# Reading a nanobody's interface with a bacterial Rieske domain-containing protein

The starting design is a nanobody that rests its three binding loops (CDRs) and part of its framework against strands and loops of a bacterial Rieske domain-containing protein.

Target: MDHVKMAHVSEFQEERYKTITLLGRHIGIFRRDDGSFFAVEISCKHQGANLLAGYHGGTIVACPRHYWQYDLESGHCLNHESVPLRHYGVRREGDDILVTITPVD

Starting nanobody: ELQLVESGGGLVQAGGSLTVSCAASGFTSGIVFMGWSRQAPGKERELVAGIQKDGSLKYADTVKGRFTISRDNAKNTLYLQMNSLKPEDTAMYYCARINFDVVTGKYKFYWGQGTQVTVSG

Computed backbone of the complex, before any changes:
Amino acid sequence: MDHVKMAHVSEFQEERYKTITLLGRHIGIFRRDDGSFFAVEISCKHQGANLLAGYHGGTIVACPRHYWQYDLESGHCLNHESVPLRHYGVRREGDDILVTITPVD
Amino acid sequence: ELQLVESGGGLVQAGGSLTVSCAASGFTSGIVFMGWSRQAPGKERELVAGIQKDGSLKYADTVKGRFTISRDNAKNTLYLQMNSLKPEDTAMYYCARINFDVVTGKYKFYWGQGTQVTVSG
């Protein structure tokens, strides 16, 4: 199970998220209210648009093109039939945030 | 196979209230999401409200404080209470459900036929 350091906890003091590109895939790393983290695809399954365009917080996002809405935590599209957004494993080593190089779901 | 049938739509004046219902028949195991979406003419379908597997509730910002989602498990029915209705709430309201099928390992999406809500004034 391969992990890569992609973030530091200090990066989440003001912003609750960070976007990364991993092997050509766009991924969001999000800090929950309880201080834990999760990582999820942020490209819409319809046409690949950035799901975080205009993002202000919360776990439900809307694609700017055709308004496909996803729950980032579950990965499910809630208003259209879609495959879910895939999640990457997240692990902390001290203040370093590590993400798996492949989806875990 | 699970079937979802909405009812309770109609014409209501602005500021009024309406409850729409979604009766489910057939199989109900494996539910991971149940909720309401709506589609107005010329617009995309948008999530209105939902109940997640863990019981947590989700609402679109445009309906928070005005709409309440609830369920009656004995009747296998999902409800949406809509208060302080506005003309922009006019839409076809669709019940939706997502189930996880443990045999196939896949999620299944179910939609009802919709019930029309029209808010005048």

Residues are numbered sequentially along each chain, not by an antibody scheme. In the binder's CDR2, Gln52 and Lys58 meet target Thr59, Ile60 and Asp71. Phe33 of CDR1 lies on target Leu78, while Ile98, Tyr107 and Phe109 of CDR3 cover target His76, Glu81 and Pro84. The framework reaches target His66, Tyr67, Gln69, Leu78 and Asn79.

All structures and binding outcomes here are computed, and would need checking by experiment.

## Phe109→Asn

What happens when this CDR3 ring becomes a small amide?

Prediction: The variant is expected to be a weaker binder. Phe109 lies against target Glu81, and a small polar side chain may not replace that packing. With no reliable pose for the variant, this is only an inference.

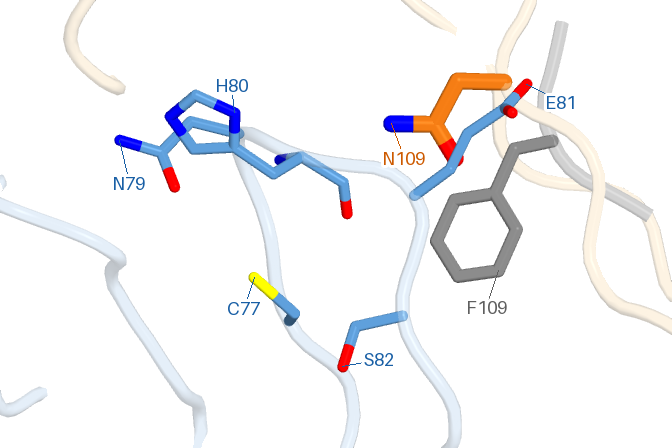
Phe109→Asn near target Asn79, His80 and Glu81, with the old side chain gray, the new one orange and target residues blue. Here and below, any dashes link polar atoms that lie close in one sampled model; the discussion ignores those that don't recur across predictions.

## Gln52→Arg

Does a positive charge suit this CDR2 position?

Prediction: The variant is predicted to bind better and becomes the best design so far. Gln52 hydrogen-bonds to target Asp71, whereas Arg52 forms a salt bridge with it and hydrogen-bonds to target Thr59. Pairing opposite charges probably explains the gain.

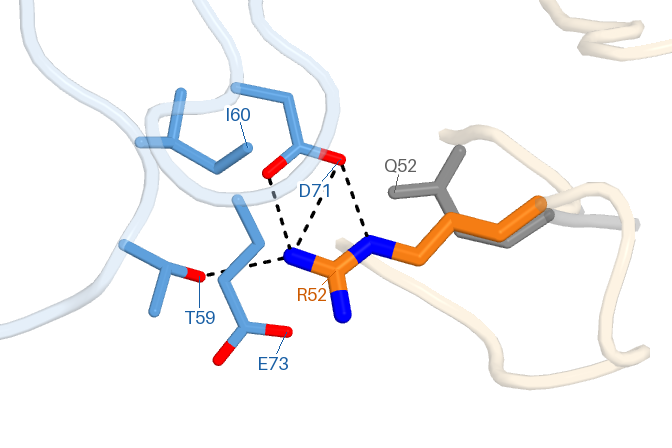
Gln52→Arg beside target Thr59, Ile60, Asp71 and Glu73.

## Ser56→Arg

How does another arginine in CDR2 fare?

Prediction: This design is predicted to bind far worse. Ser56 has no steady contact with the target, and the variant cannot be placed reliably, so contacts do not explain the loss.

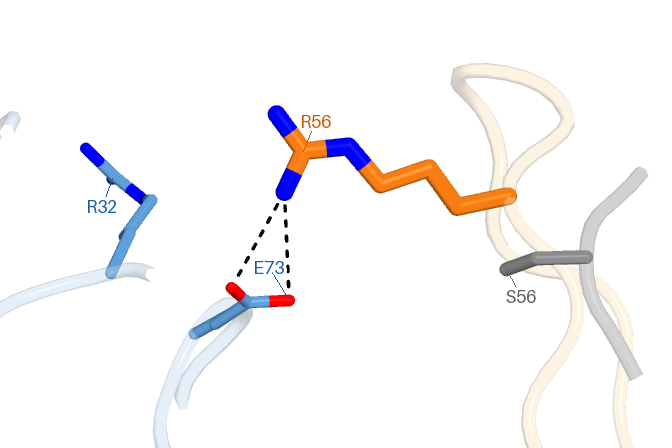
Ser56→Arg with target Arg32 and Glu73.

## Ile98→Pro

What does proline do near the start of CDR3?

Prediction: A much weaker binder is expected. Ile98 rests on target His76, while the variant's pose is uncertain. Proline restricts the backbone and may distort the loop.

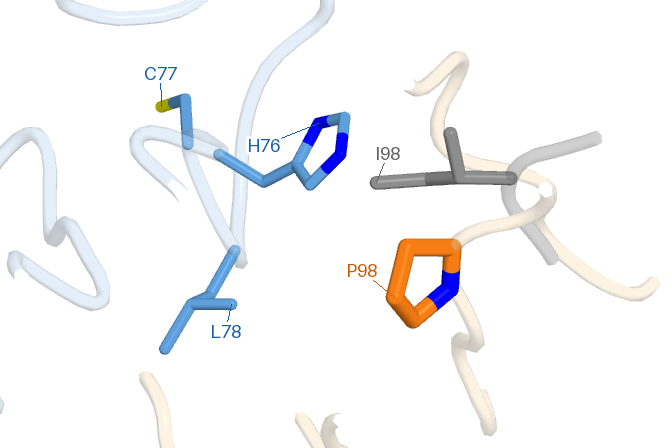
Ile98→Pro near target His76, Cys77 and Leu78.

## Lys58→His

What if this CDR2 lysine becomes a ring?

Prediction: The variant is predicted to bind worse. With Arg52 present, Lys58 only grazes target Thr59 and Ile60. His58 does press against Ile60, but the nanobody shifts: its Val32 leaves target His76, and its Glu44 trades target His66 and Tyr67 for His80. The rearrangement may cost more than it returns.

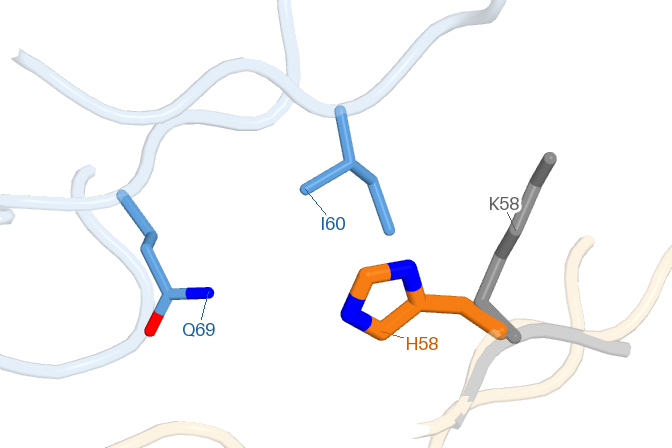
Lys58→His near target Ile60 and Gln69, with the old binder laid onto the new pose.

## Arg52→Ala

How does the interface respond to alanine here?

Prediction: The result is expected to be a far weaker binder. Ala52 keeps neither the salt bridge to target Asp71 nor the hydrogen bond to Thr59. Binder Lys58 now pairs with target Asp71 and Glu73 without making up the loss, suggesting that it matters which position supplies the charge.

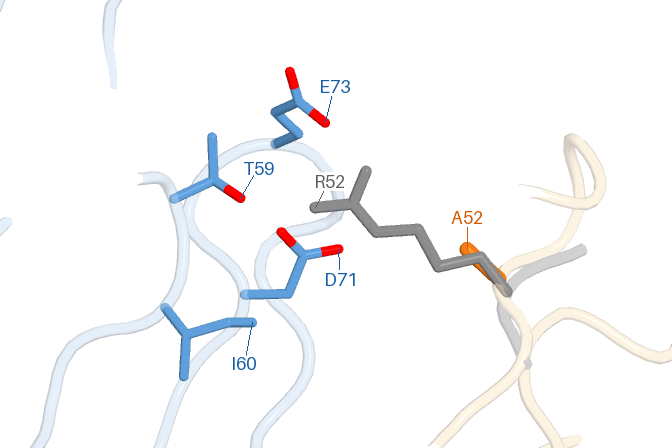
Arg52→Ala beside target Thr59, Asp71 and Glu73.

## Ile98→Leu

Does moving a side-chain branch matter in CDR3?

Prediction: The leucine variant is predicted to bind worse. Both isomers touch target His76. Elsewhere, binder Phe109 gains contacts with target Asn79 and Glu81, while binder Arg52 loses its bond to target Thr59 and binder Glu44 leaves target His66. These mixed changes offer no clear cause.

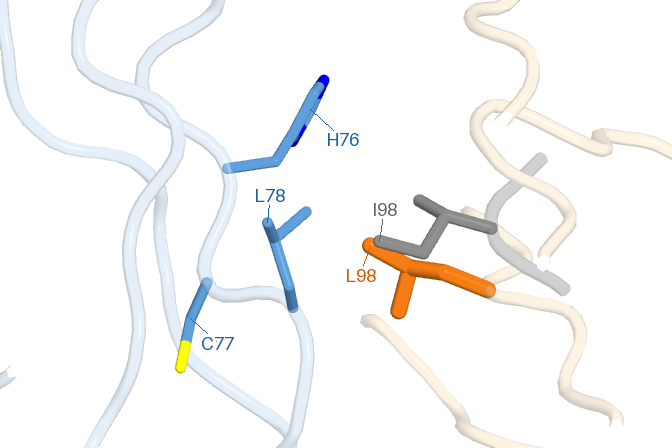
Ile98→Leu near target His76, Cys77 and Leu78.

## Lys58→Ile

What follows from trading this charge for a branched hydrocarbon?

Prediction: The design is expected to be a stronger binder, and Ile58 joins Arg52 in the best design so far. Where lysine made only glancing contact, isoleucine settles against target Ile60 and Asp71. Binder Leu47 also reaches Ile60, suggesting a small hydrophobic cluster that outweighs binder Glu44's lost contact with target His66.

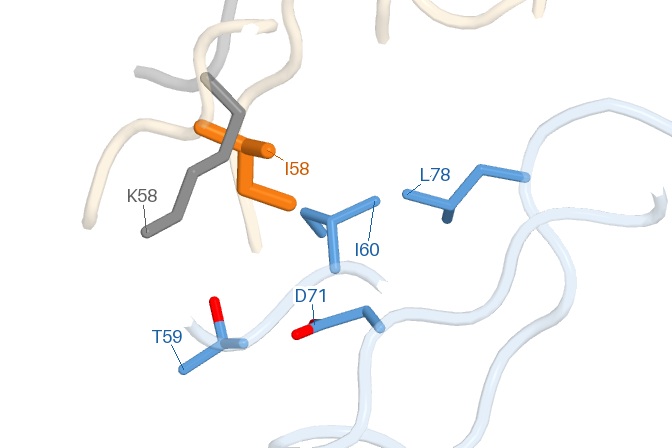
Lys58→Ile with target Thr59, Ile60, Asp71 and Leu78.

## Phe33→Asp

How does an acid compare with this CDR1 ring?

Prediction: The variant is predicted to bind much worse. Asp33 hydrogen-bonds to target His76 but gives up the ring's contact with Leu78. Binder Val32 and Ile98 also leave His76, and binder Leu47 leaves target Ile60. New contacts elsewhere apparently cannot replace this nonpolar packing.

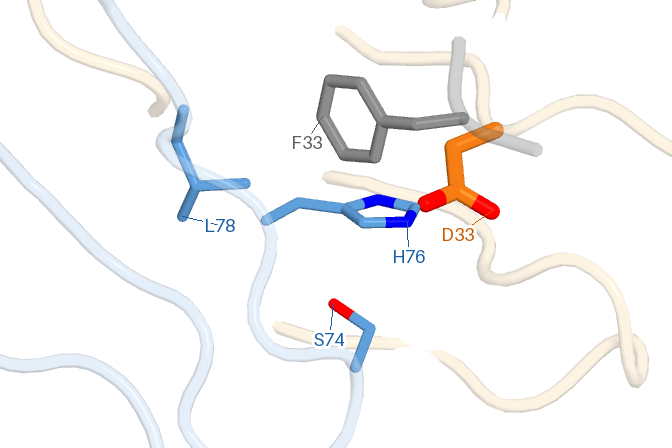
Phe33→Asp near target Ser74, His76 and Leu78.

## Ile58→Asp

What does a negative charge do in this part of CDR2?

Prediction: A far weaker binder is expected. Ile58 sits against target Ile60 and Asp71, so aspartate plausibly removes hydrophobic contact and brings like charges together. No dependable pose is available to confirm this.

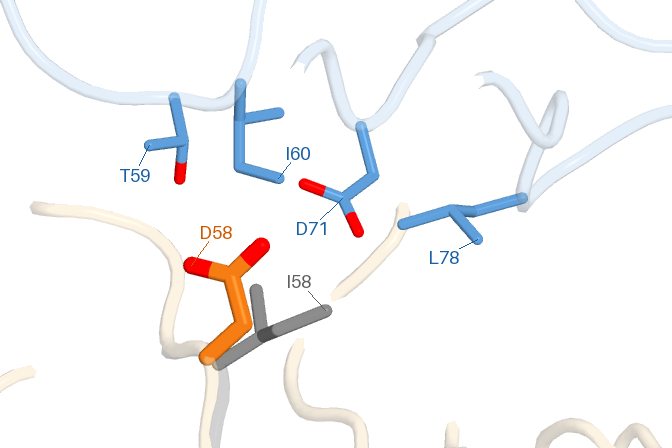
Ile58→Asp near target Ile60 and Asp71, with the variant laid onto the earlier design's pose.

## Val32→Tyr

What comes of a larger side chain in CDR1?

Prediction: This variant is predicted to bind worse. Like valine, Tyr32 touches target His76, and it adds hydrogen bonds to target Asp71 and Ser74. The extra contacts do not explain the loss, though burying polar groups can be costly.

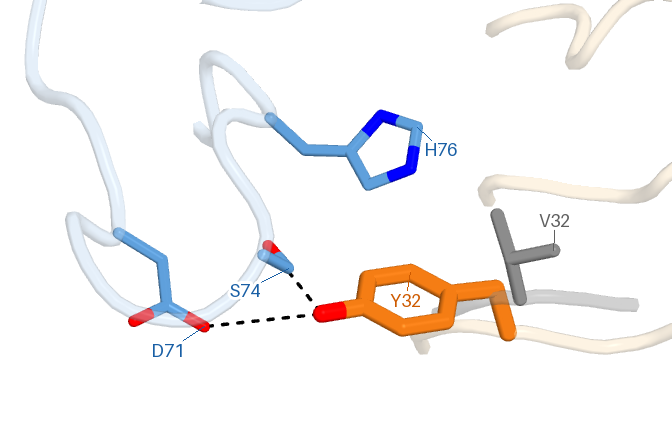
Val32→Tyr beside target Asp71, Ser74 and His76.

## Val102→Tyr

And the same swap in CDR3?

Prediction: The variant is predicted to bind about as well as the best design so far, which keeps its valine. Neither side chain makes lasting contact with the target.

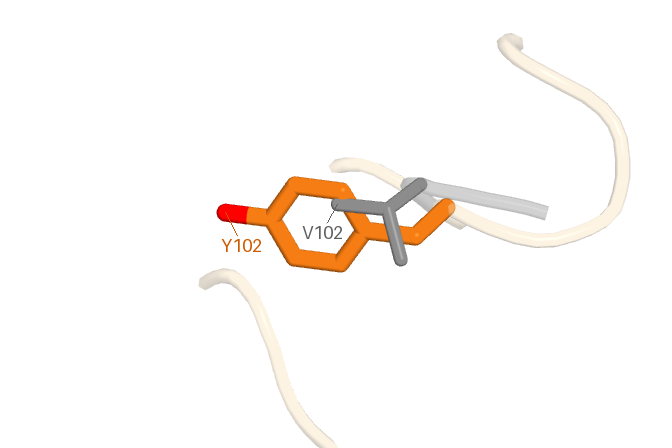
Val102→Tyr, with no target residue close enough to draw.

## Phe109→Ile

How does a branched hydrocarbon do in place of this CDR3 ring?

Prediction: The design is expected to be a much stronger binder, and the swap is carried forward. Phe109 touches target Leu78, His80 and Glu81. Ile109 lies along target Asn79, His80 and Glu81, with a backbone hydrogen bond to Glu81. Binder Ile98 now reaches target Leu78, and binder Tyr107 extends onto target Ser82 and Val83.

A compact but still nonpolar side chain seems to seat CDR3 more snugly. That apparently outweighs lost framework contacts with target Tyr67 and Asn79, and binder Arg52's lost bond to target Thr59.

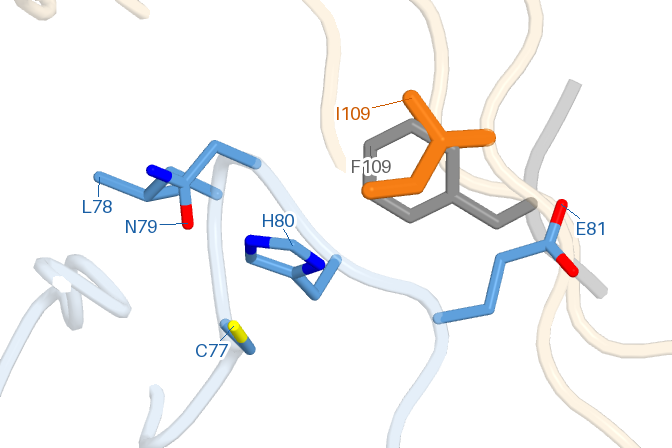
Phe109→Ile along target Leu78, Asn79, His80 and Glu81.

## Val32→Gly

What if this CDR1 position has no side chain?

Prediction: The variant is predicted to bind worse. Valine rests on target His76, which glycine hardly reaches, and binder Tyr107 loses target Ser82 and Val83. Binder Arg52 regains its bond to target Thr59, but the lost packing probably matters more.

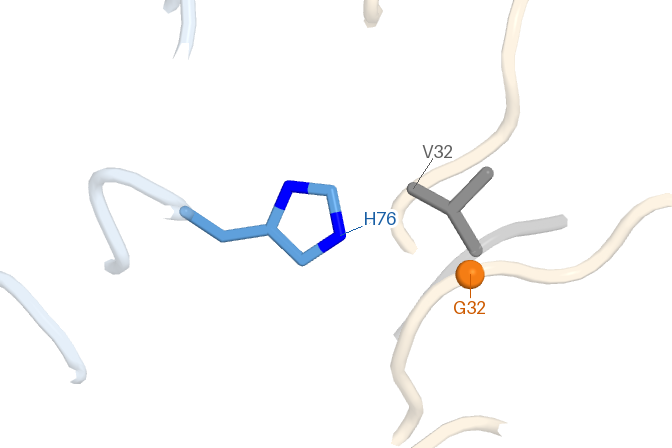
Val32→Gly beside target His76.

## Ile58→Lys

How does lysine fare here now that Ile109 is present?

Prediction: A much weaker binder is expected. Lys58 hydrogen-bonds to target Thr59 and still touches Ile60, but lacks isoleucine's packing against Asp71. New salt bridges from binder Arg52 and Lys108 to target Glu73 and Glu81, respectively, do not compensate. Nonpolar fit appears to count for more here.

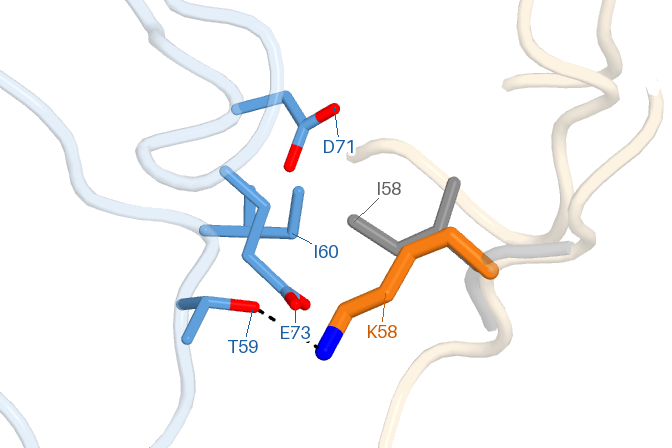
Ile58→Lys with target Thr59, Ile60, Asp71 and Glu73.

## Arg52→Phe

What happens when this CDR2 arginine becomes aromatic?

Prediction: The variant is predicted to bind far worse. Arg52 forms a salt bridge with target Asp71 and touches Glu73 and Ser74. Phe52 lies against target Asp71, Ser74, His76 and Leu78, probably covering the acid without balancing its charge. Binder Ile109 also loses target His80.

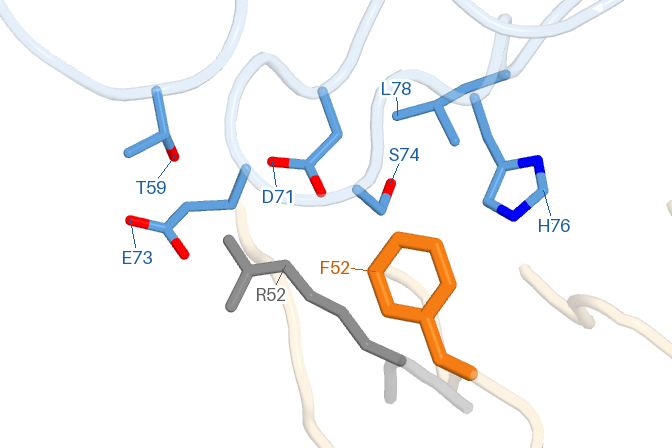
Arg52→Phe among target Asp71, Glu73, Ser74, His76 and Leu78.

## The design with Gln52→Arg, Lys58→Ile and Phe109→Ile

The best design overall carries these three swaps. It has a confidently modelled interface and is predicted to bind far better than the start.

Final nanobody: ELQLVESGGGLVQAGGSLTVSCAASGFTSGIVFMGWSRQAPGKERELVAGIRKDGSLIYADTVKGRFTISRDNAKNTLYLQMNSLKPEDTAMYYCARINFDVVTGKYKIYWGQGTQVTVSG

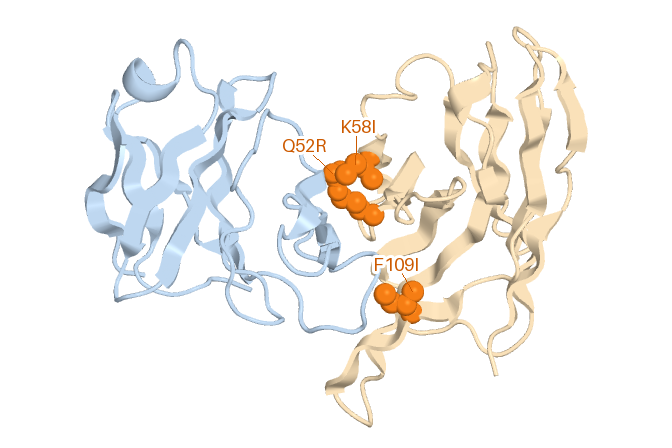
The final complex, with the target pale blue, the binder pale orange and side chains that differ from the start as orange spheres.

## What this target wants from a binder

The predictions favor one well-placed charge amid close nonpolar packing. In CDR2, that means arginine at 52 to pair with target Asp71, and isoleucine at 58 against target Ile60, in preference to lysine, histidine or aspartate. In CDR3, they favor isoleucine at 109 along target Asn79 to Glu81, over either phenylalanine or asparagine.

They also favor keeping binder Val32 on target His76, and binder Phe33 and Ile98 on target Leu78. Shape seems to matter as well as chemistry, since even leucine at 98 is predicted to bind worse.

The swaps to avoid most are acids at binder positions 33 and 58, a return to lysine at 58, proline at 98, arginine at 56, and alanine or phenylalanine at 52. Extra hydrogen bonds or salt bridges alone are no guarantee of better predicted binding.